Substitutions in a minibinder against a DUF2325 domain protein

The starting design is a 76-residue minibinder that lays its first helix and the following loop against a DUF2325 domain-containing protein from Alicyclobacillus herbarius.

Target: MDVIEELESKKRKGPTQEHFPLEGKCVLVVGDESHAAEYRTIVEAQGAEFDFLPGFKKDRSTASKLAAADGIVFITAYASHIKFHALKATEKCSVLVSQAGLGAFSKGIEELGRKFMQEETKMLMAK

Starting binder: SKGMSKKEKKYFVEWIELQPQFVLDNGEVPPYNDEEDDGKFPEVDKELFRLMKENKDKMSEEVKKKIIEKIKKLLQ

Predicted complex (target, then binder):
């Protein structure tokens, strides 16, 4: 009983508590297409919907995907300045990831969650 | 055709600053891919990546700033 309860507690406290800011949100990742499956796994583990834009490929859905997203993770080395202009024009909640690797991406997802929490708190406190 | 608006230039400069920062943080040059970029400043992008490649092993805050300053002059 204790082992089962402990496992359920870790399951309940870990991913759910750490990413409830992203649960039900649409997270758009702009970056390296060869890692899209790994990005999806990380984003969906947070309870979020995953969407993706290849950072260097022409994509007519760029504006609509940026507009539909609740939050954006932008991988700076794997995206063109055209994608960066589009990101900045939206003024949406976003995180820039400047390090290579999935560890840095995971930290970027955590930061996005913190930004959502901070934004909600500011709205409640500031009036 | 026409030159950049103030806002377009600001965002382009911000993106330019992120590229050598990546080199400083990772010791690697970001991939250069021009498949999407039929943009307004292909010579600027080419020079930026050339400078990052030349200075990869000695990248520092000072070198990064010098690269960025050189690239900003090409935008004038």
């Amino acid at each position: 009983m204790d082992v089962i309860e402990e496992l359920e507690s870790k399951k309940r406290k870990g991913p759910t508590q750490e990413h409830f800011p992203l649960e039900g949100k649409c997270v758009l990742v702009v970056g390296d297409e060869s890692h899209a499956a790994e990005y999806r796994t990380i984003v969906e583990a947070q309870g979020a919907e995953f969407d993706f834009l290849p950072g260097f490929k022409k994509d007519r859905s760029t504006a609509s995907k940026l507009a539909a997203a609740d939050g954006i993770v932008f991988i700076t080395a794997y995206a063109s300045h055209i994608k960066f202009h589009a990101l900045k024009a939206t003024e949406k909640c976003s995180v820039l990831v400047s390090q290579a690797g999935l560890g840095a991406f995971s930290k970027g997802i955590e930061e996005l969650g913190r930004k959502f929490m901070q934004e909600e708190t500011k709205m409640l406190m500031a009036k | 055709s026409k030159g950049m608006s103030k806002k377009e230039k600001k965002y382009f400069v911000e993106w330019i600053e992120l590229q050598p920062q990546f080199v400083l943080d990772n010791g690697e040059v970001p991939p250069y891919n021009d498949e999407e970029d039929d943009g307004k400043f292909p010579e600027v992008d080419k020079e930026l990546f050339r400078l990052m490649k030349e200075n990869k092993d000695k990248m520092s805050e000072e070198v990064k700033k010098k690269i960025i300053e050189k690239i900003k002059k090409l935008l004038q």

The helix runs across the target's His81, Phe84, His85 and Lys88 toward Ser98 and Ala100, while the loop reaches Phe56, Tyr78 and Ser80. All structures and outcomes here come from a structure prediction model, and real binding may differ.

Each variant is made from the best design so far, the incumbent, and compared with it. Substitutions are always in the binder, and every residue mentioned from 55 upward belongs to the target.

Variant 1 changes tryptophan 15 to valine and aspartate 37 to histidine. Trp15 hydrogen-bonds to the target's Ala79 backbone and rests against Ser80, His81 and Phe84; Asp37 has no steady partner. This form is predicted to grip far less tightly. The model cannot place it confidently, plausibly because valine has neither the indole's broad surface nor its hydrogen-bond donor.

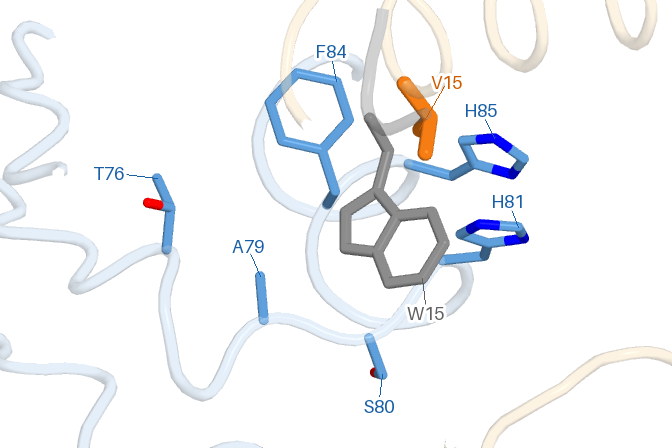
Tryptophan 15 to valine near Ala79, His81 and Phe84, with the old side chain gray, the new one orange and target residues blue. Only one of the repeated predictions is pictured each time, with dashes for its possible hydrogen bonds; the description keeps to bonds found in a majority of the models.

Variant 2 changes asparagine 33 to leucine and glutamate 35 to aspartate. Asn33 lies against target Phe56, and Glu35 grazes Phe56 and Lys57. So edited, the binder is expected to bind less strongly. Leu33 still meets Phe56 and Asp35 gains a hydrogen bond to the Lys58 backbone, so the contacts don't explain the decline.

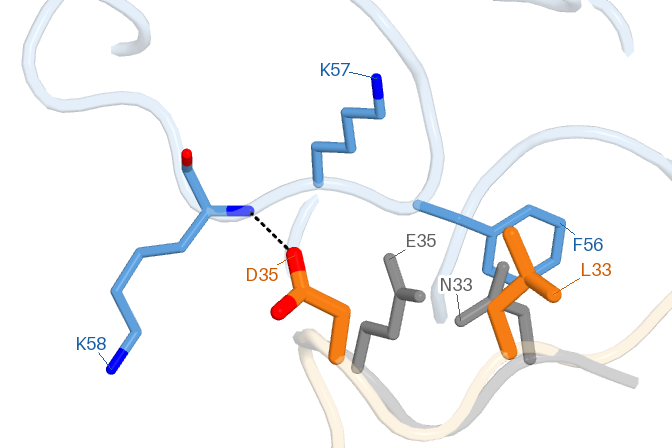
Asparagine 33 to leucine and glutamate 35 to aspartate, beside Phe56, Lys57 and Lys58.

Variant 3 changes proline 20 to leucine and glutamate 36 to aspartate. Pro20 has no steady target contact. Glu36 sits among Phe56, Lys57, Lys58 and Ile82, with a backbone hydrogen bond to Phe56, a hydrogen bond to Ser80 and a salt bridge to Lys83. The prediction is a better binder, and both substitutions enter the incumbent. Asp36 keeps those polar bonds, though it packs less widely. The shorter acid may fit more neatly, or removing proline may steady the helix.

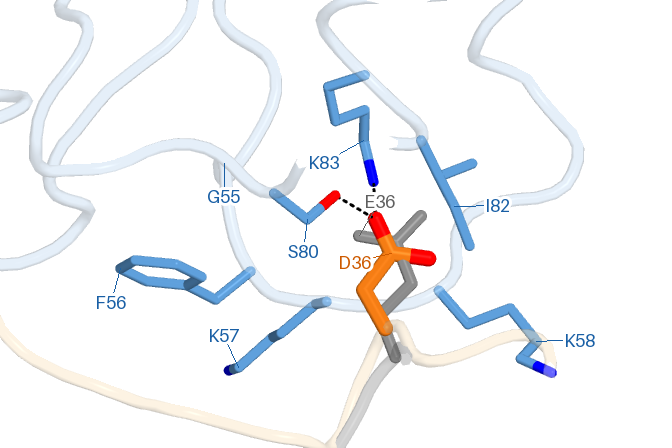
Glutamate 36 to aspartate among Phe56, Ser80 and Lys83.

Variant 4 changes asparagine 26 to phenylalanine and proline 31 to methionine. Asn26 hydrogen-bonds to the target backbone at Ser98 and Ala100, and Pro31 rests on Phe56 and Tyr78. The modelled binder engages about as tightly as the incumbent, which stays. Phe26 trades the hydrogen bonds for packing on Gln99, and Met31 only brushes Phe56. New links elsewhere, including a salt bridge from binder Lys7 to Glu91, may offset the losses.

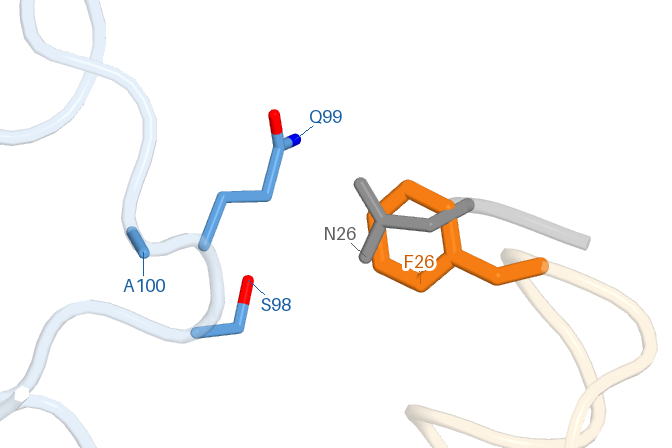
Asparagine 26 to phenylalanine beside Ser98, Gln99 and Ala100.

Variant 5 changes glutamate 8 to valine and proline 30 to leucine. Glu8 skims target His85, and Pro30 sits on Ala77. Predicted affinity weakens sharply. Leu30 reaches both Ala77 and Tyr78, but Pro31 loses Tyr78 and Asn26 loses its bond to Ala100. Proline's rigid ring may have been holding the loop in shape.

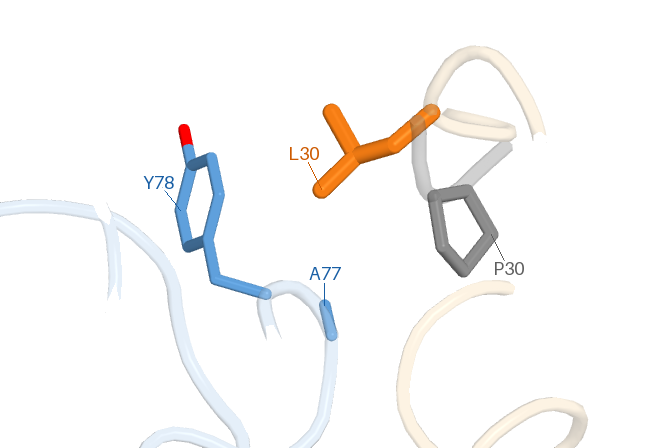
Proline 30 to leucine beside Ala77 and Tyr78.

Variant 6 changes phenylalanine 12 to valine and glutamate 35 to aspartate. Phe12 packs against target His81, while Glu35 lightly touches Phe56, Lys57 and Lys58. The computed grip is much looser. Neither new residue holds a steady contact, and valine is probably too short to cover the histidine ring.

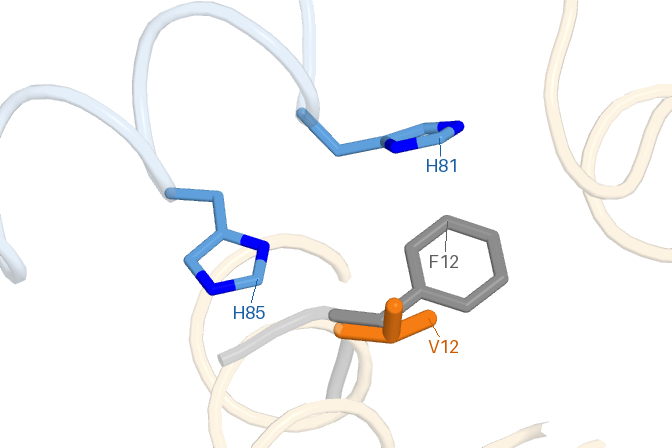
Phenylalanine 12 to valine near His81 and His85.

Variant 7 changes leucine 18 to valine and phenylalanine 22 to threonine. Leu18 nestles among target Thr76, Phe84 and Leu96; Phe22 covers Ala77 and Ala100. With these substitutions, binding is expected to be weaker. Val18 misses Leu96, and Thr22 gives up Ala100 while hydrogen-bonding to Thr76. Binder Trp15 and Gln19 also lose their bonds to the target backbone, suggesting that the smaller side chains seat the helix less well.

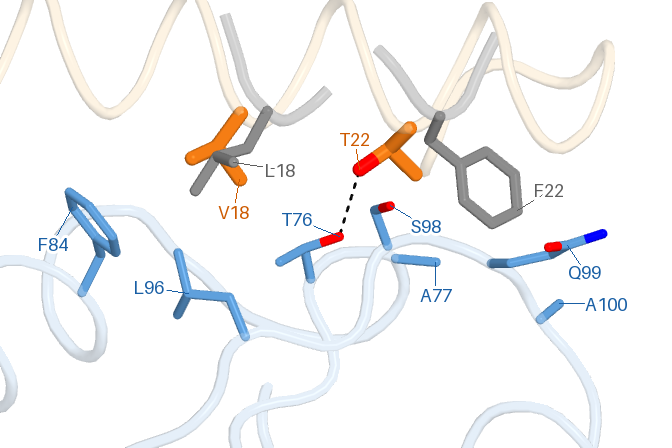
Leucine 18 to valine and phenylalanine 22 to threonine, facing Thr76, Ala77, Phe84, Leu96 and Ala100.

Variant 8 changes asparagine 26 to methionine and proline 31 to tryptophan. Asn26 bonds to the Ser98 and Ala100 backbone, and Pro31 contacts Phe56 and Tyr78. The model makes this probably a worse binder. Trp31 keeps both partners and adds a backbone hydrogen bond with Ala77, while Met26 only leans on Gln99. Losing the asparagine's bonds may contribute, although variant 4 loses them with no net cost.

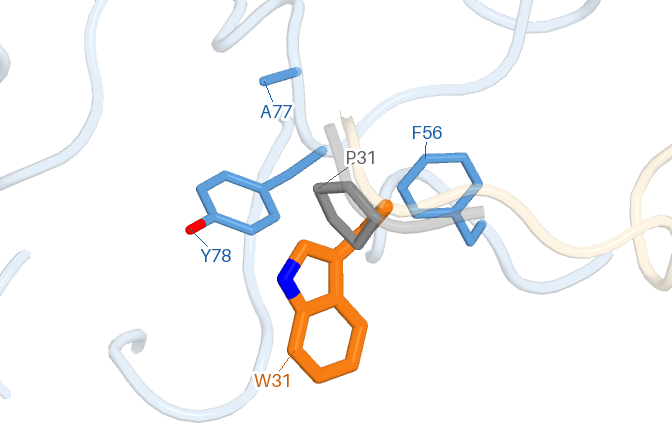
Proline 31 to tryptophan beside Phe56, Ala77 and Tyr78.

Variant 9 changes phenylalanine 12 to lysine and tryptophan 15 to threonine. Both rings meet target His81, and Trp15 also contacts Ala79, Ser80 and Phe84. This binder is predicted to engage far less tightly than the incumbent. As in variant 1, no reliable placement emerges, which suggests that this patch needs aromatic cover.

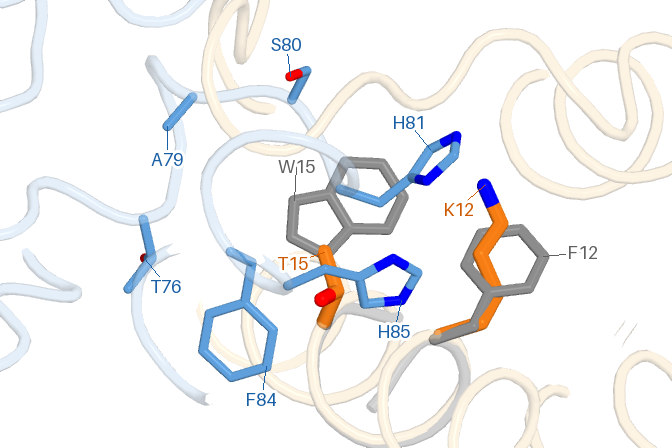
Phenylalanine 12 to lysine and tryptophan 15 to threonine, laid onto the earlier design's pose near His81 and Phe84.

Variant 10 changes glutamate 35 to valine and aspartate 37 to asparagine. Both acids graze target Lys58, and Glu35 also brushes Phe56 and Lys57. The pair weakens predicted affinity. Val35 remains peripheral and Asn37 settles against Ile82. Removing both negative charges near the lysines could be the cost.

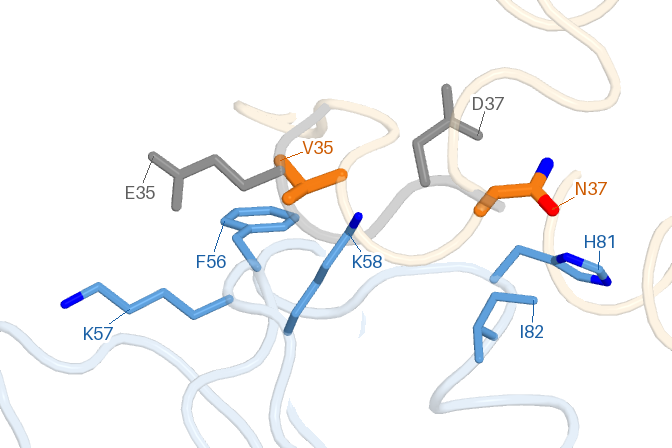
Glutamate 35 to valine and aspartate 37 to asparagine, near Lys57, Lys58 and Ile82.

Variant 11 changes phenylalanine 22 to leucine and aspartate 25 to phenylalanine. Phe22 lies over target Ala77 and Ala100, while Asp25 hydrogen-bonds to Ser98 and touches Gln99. This form is modelled to grip less tightly. Leu22 swaps Ala100 for Ser98, and Phe25 retains only Gln99. Binder Trp15, Gln19 and Asn26 lose hydrogen bonds too, perhaps because the helix shifts.

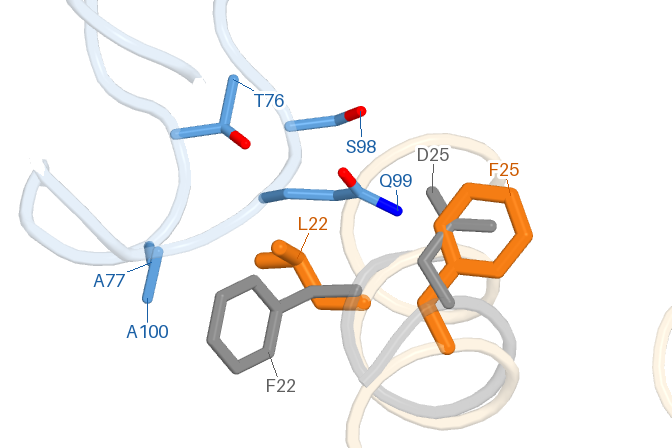
Phenylalanine 22 to leucine and aspartate 25 to phenylalanine, beside Ala77, Ser98, Gln99 and Ala100.

Variant 12 changes phenylalanine 12 to tyrosine and glutamate 35 to serine. Phe12 rests on target His81, and Glu35 skims Phe56, Lys57 and Lys58. So edited, the binder is expected to bind more strongly, and both substitutions join the incumbent. Tyr12 preserves the ring contact, Ser35 stays marginal, and the backbone of binder Asp37 gains a hydrogen bond to Lys58. A small polar neighbor may let the loop settle, but neither substitution is tested alone.

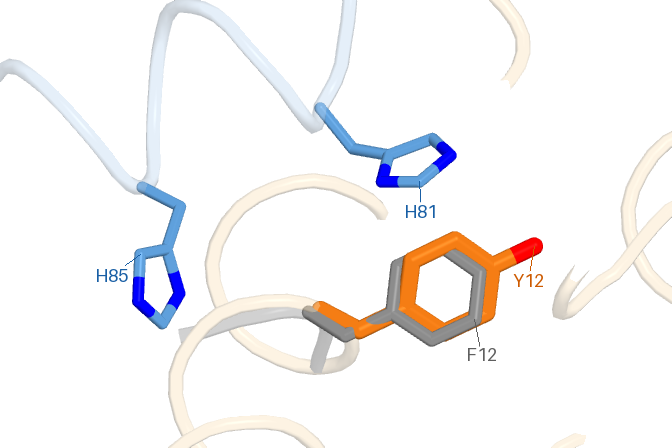
Phenylalanine 12 to tyrosine near His81 and His85.

Variant 13 changes tyrosine 11 to leucine and proline 31 to leucine. Tyr11 lies against target His85 and Lys88, and Pro31 against Phe56 and Tyr78. The prediction is a far worse binder. Both leucines keep the same partners, so the contacts leave this drop unexplained.

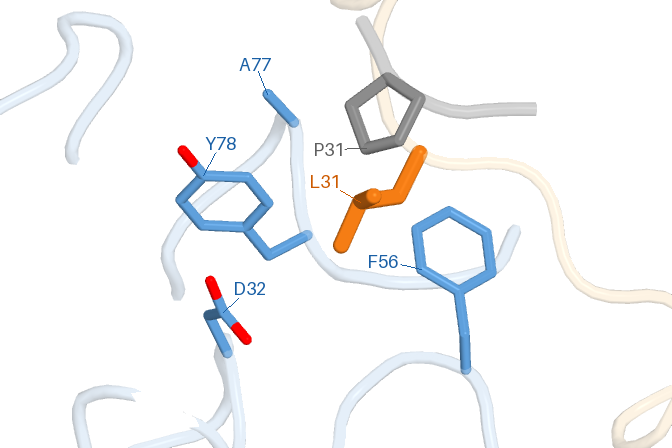
Proline 31 to leucine beside Phe56, Ala77 and Tyr78.

Variant 14 changes leucine 18 to methionine and phenylalanine 41 to tryptophan. Leu18 contacts target Thr76, Phe84 and Leu96, while Phe41 meets His81 from the loop. The modelled binder engages far less tightly than the incumbent. Met18 misses Leu96, Trp41 leaves His81, and Asn26 loses its bonds to Ser98 and Ala100. Shape seems to matter here beyond hydrophobicity.

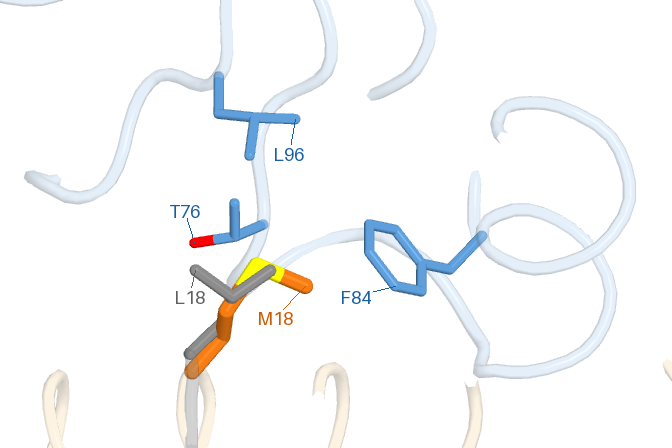
Leucine 18 to methionine among Thr76, Phe84 and Leu96.

Variant 15 changes phenylalanine 22 to leucine and phenylalanine 41 to asparagine. Phe22 covers target Ala77 and Ala100, and Phe41 touches His81. Computed affinity falls steeply. Leu22 again trades Ala100 for Ser98, Asn41 has no steady partner, and Asn26 and Pro30 lose contacts. The two rings may help position the helix and loop together.

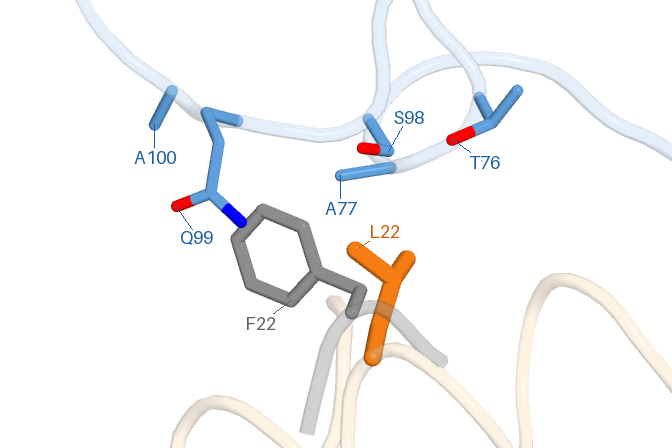
Phenylalanine 22 to leucine near Ala77, Ser98 and Ala100.

Variant 16 changes serine 35 to leucine and aspartate 37 to leucine. Ser35 grazes target Phe56 and Lys58, and the Asp37 backbone hydrogen-bonds to Lys58. This form is predicted to grip much less tightly. Leu35 meets Lys57, but Leu37 disengages, and Asp36 loses its backbone bond to Phe56 and its packing on Lys57 and Lys58. Greasy neighbors probably distort this polar stretch.

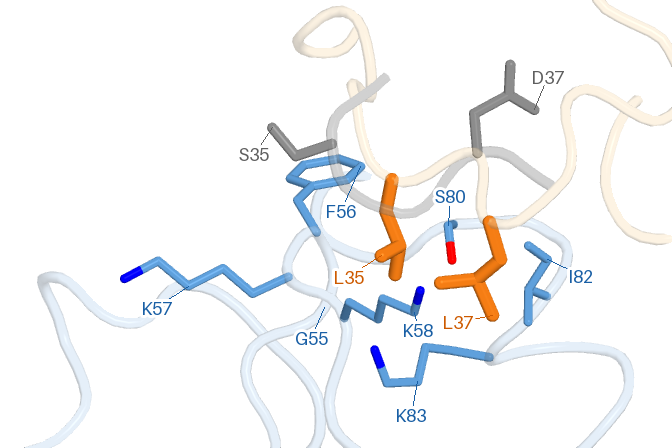
Serine 35 to leucine and aspartate 37 to leucine, near Phe56, Lys57 and Lys58.

Variant 17 changes tyrosine 12 to phenylalanine and aspartate 36 to glutamate, restoring both starting residues. Tyr12 rests on target His81, and Asp36 bonds to Phe56, Ser80 and Lys83. With these substitutions, binding is expected to be weaker. Phe12 keeps His81, and Glu36 keeps Ser80 and Lys83, but the backbone bond to Phe56 passes to Ser35, and Asp37 loses Lys58. The longer acid may displace the loop, though the missing tyrosine hydroxyl could also matter.

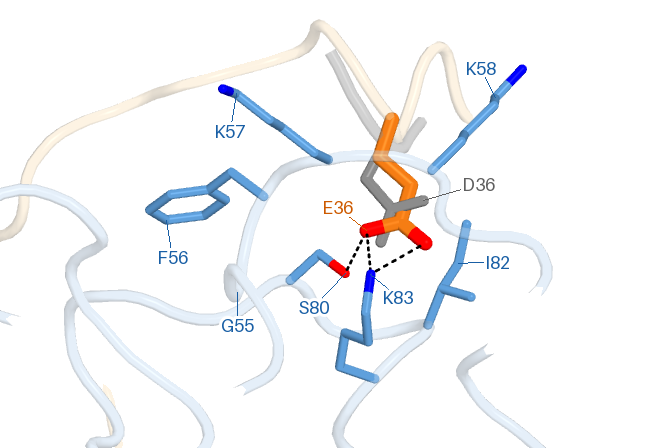
Aspartate 36 to glutamate among Phe56, Lys58, Ser80 and Lys83.

The best design overall is variant 12, which carries phenylalanine 12 to tyrosine, proline 20 to leucine, glutamate 35 to serine and glutamate 36 to aspartate. It is predicted to bind far better than the start, with a confidently modelled interface.

Final binder: SKGMSKKEKKYYVEWIELQLQFVLDNGEVPPYNDSDDDGKFPEVDKELFRLMKENKDKMSEEVKKKIIEKIKKLLQ

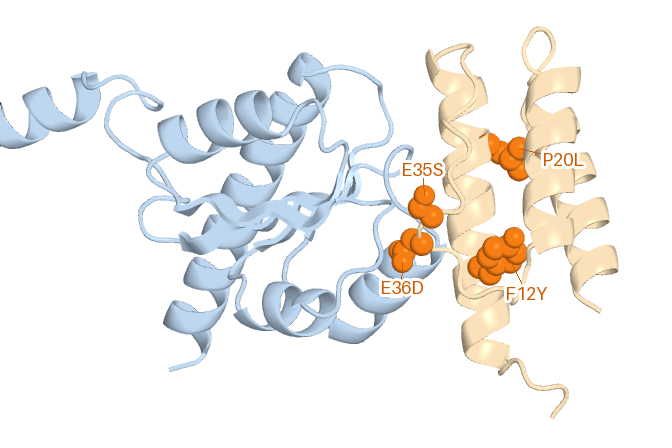
The final complex, with the target pale blue, the binder pale orange and side chains that differ from the start as orange spheres.

So what does this target want? Substitutions come in pairs, so each preference is an inference. On the binder's helix, the predictions favor Trp15 against the target's Ala79, His81 and Phe84, and an aromatic at 12, with tyrosine in the best design. They also favor Leu18 reaching Leu96, Phe22 spanning Ala77 and Ala100, and keeping Tyr11 by His85 and Lys88. Binder Asn26 usefully bonds to the target backbone, though one variant does as well without it.

In the binder's loop, the predictions favor Pro30 on Ala77, Phe41 on His81, and a short acid at 36 bonding to Ser80 and Lys83, flanked by polar Ser35 and Asp37. They argue against shrinking the helix's aromatic side chains, putting hydrophobic residues beside Asp36, or assuming that a new contact makes up for disturbing the existing fit.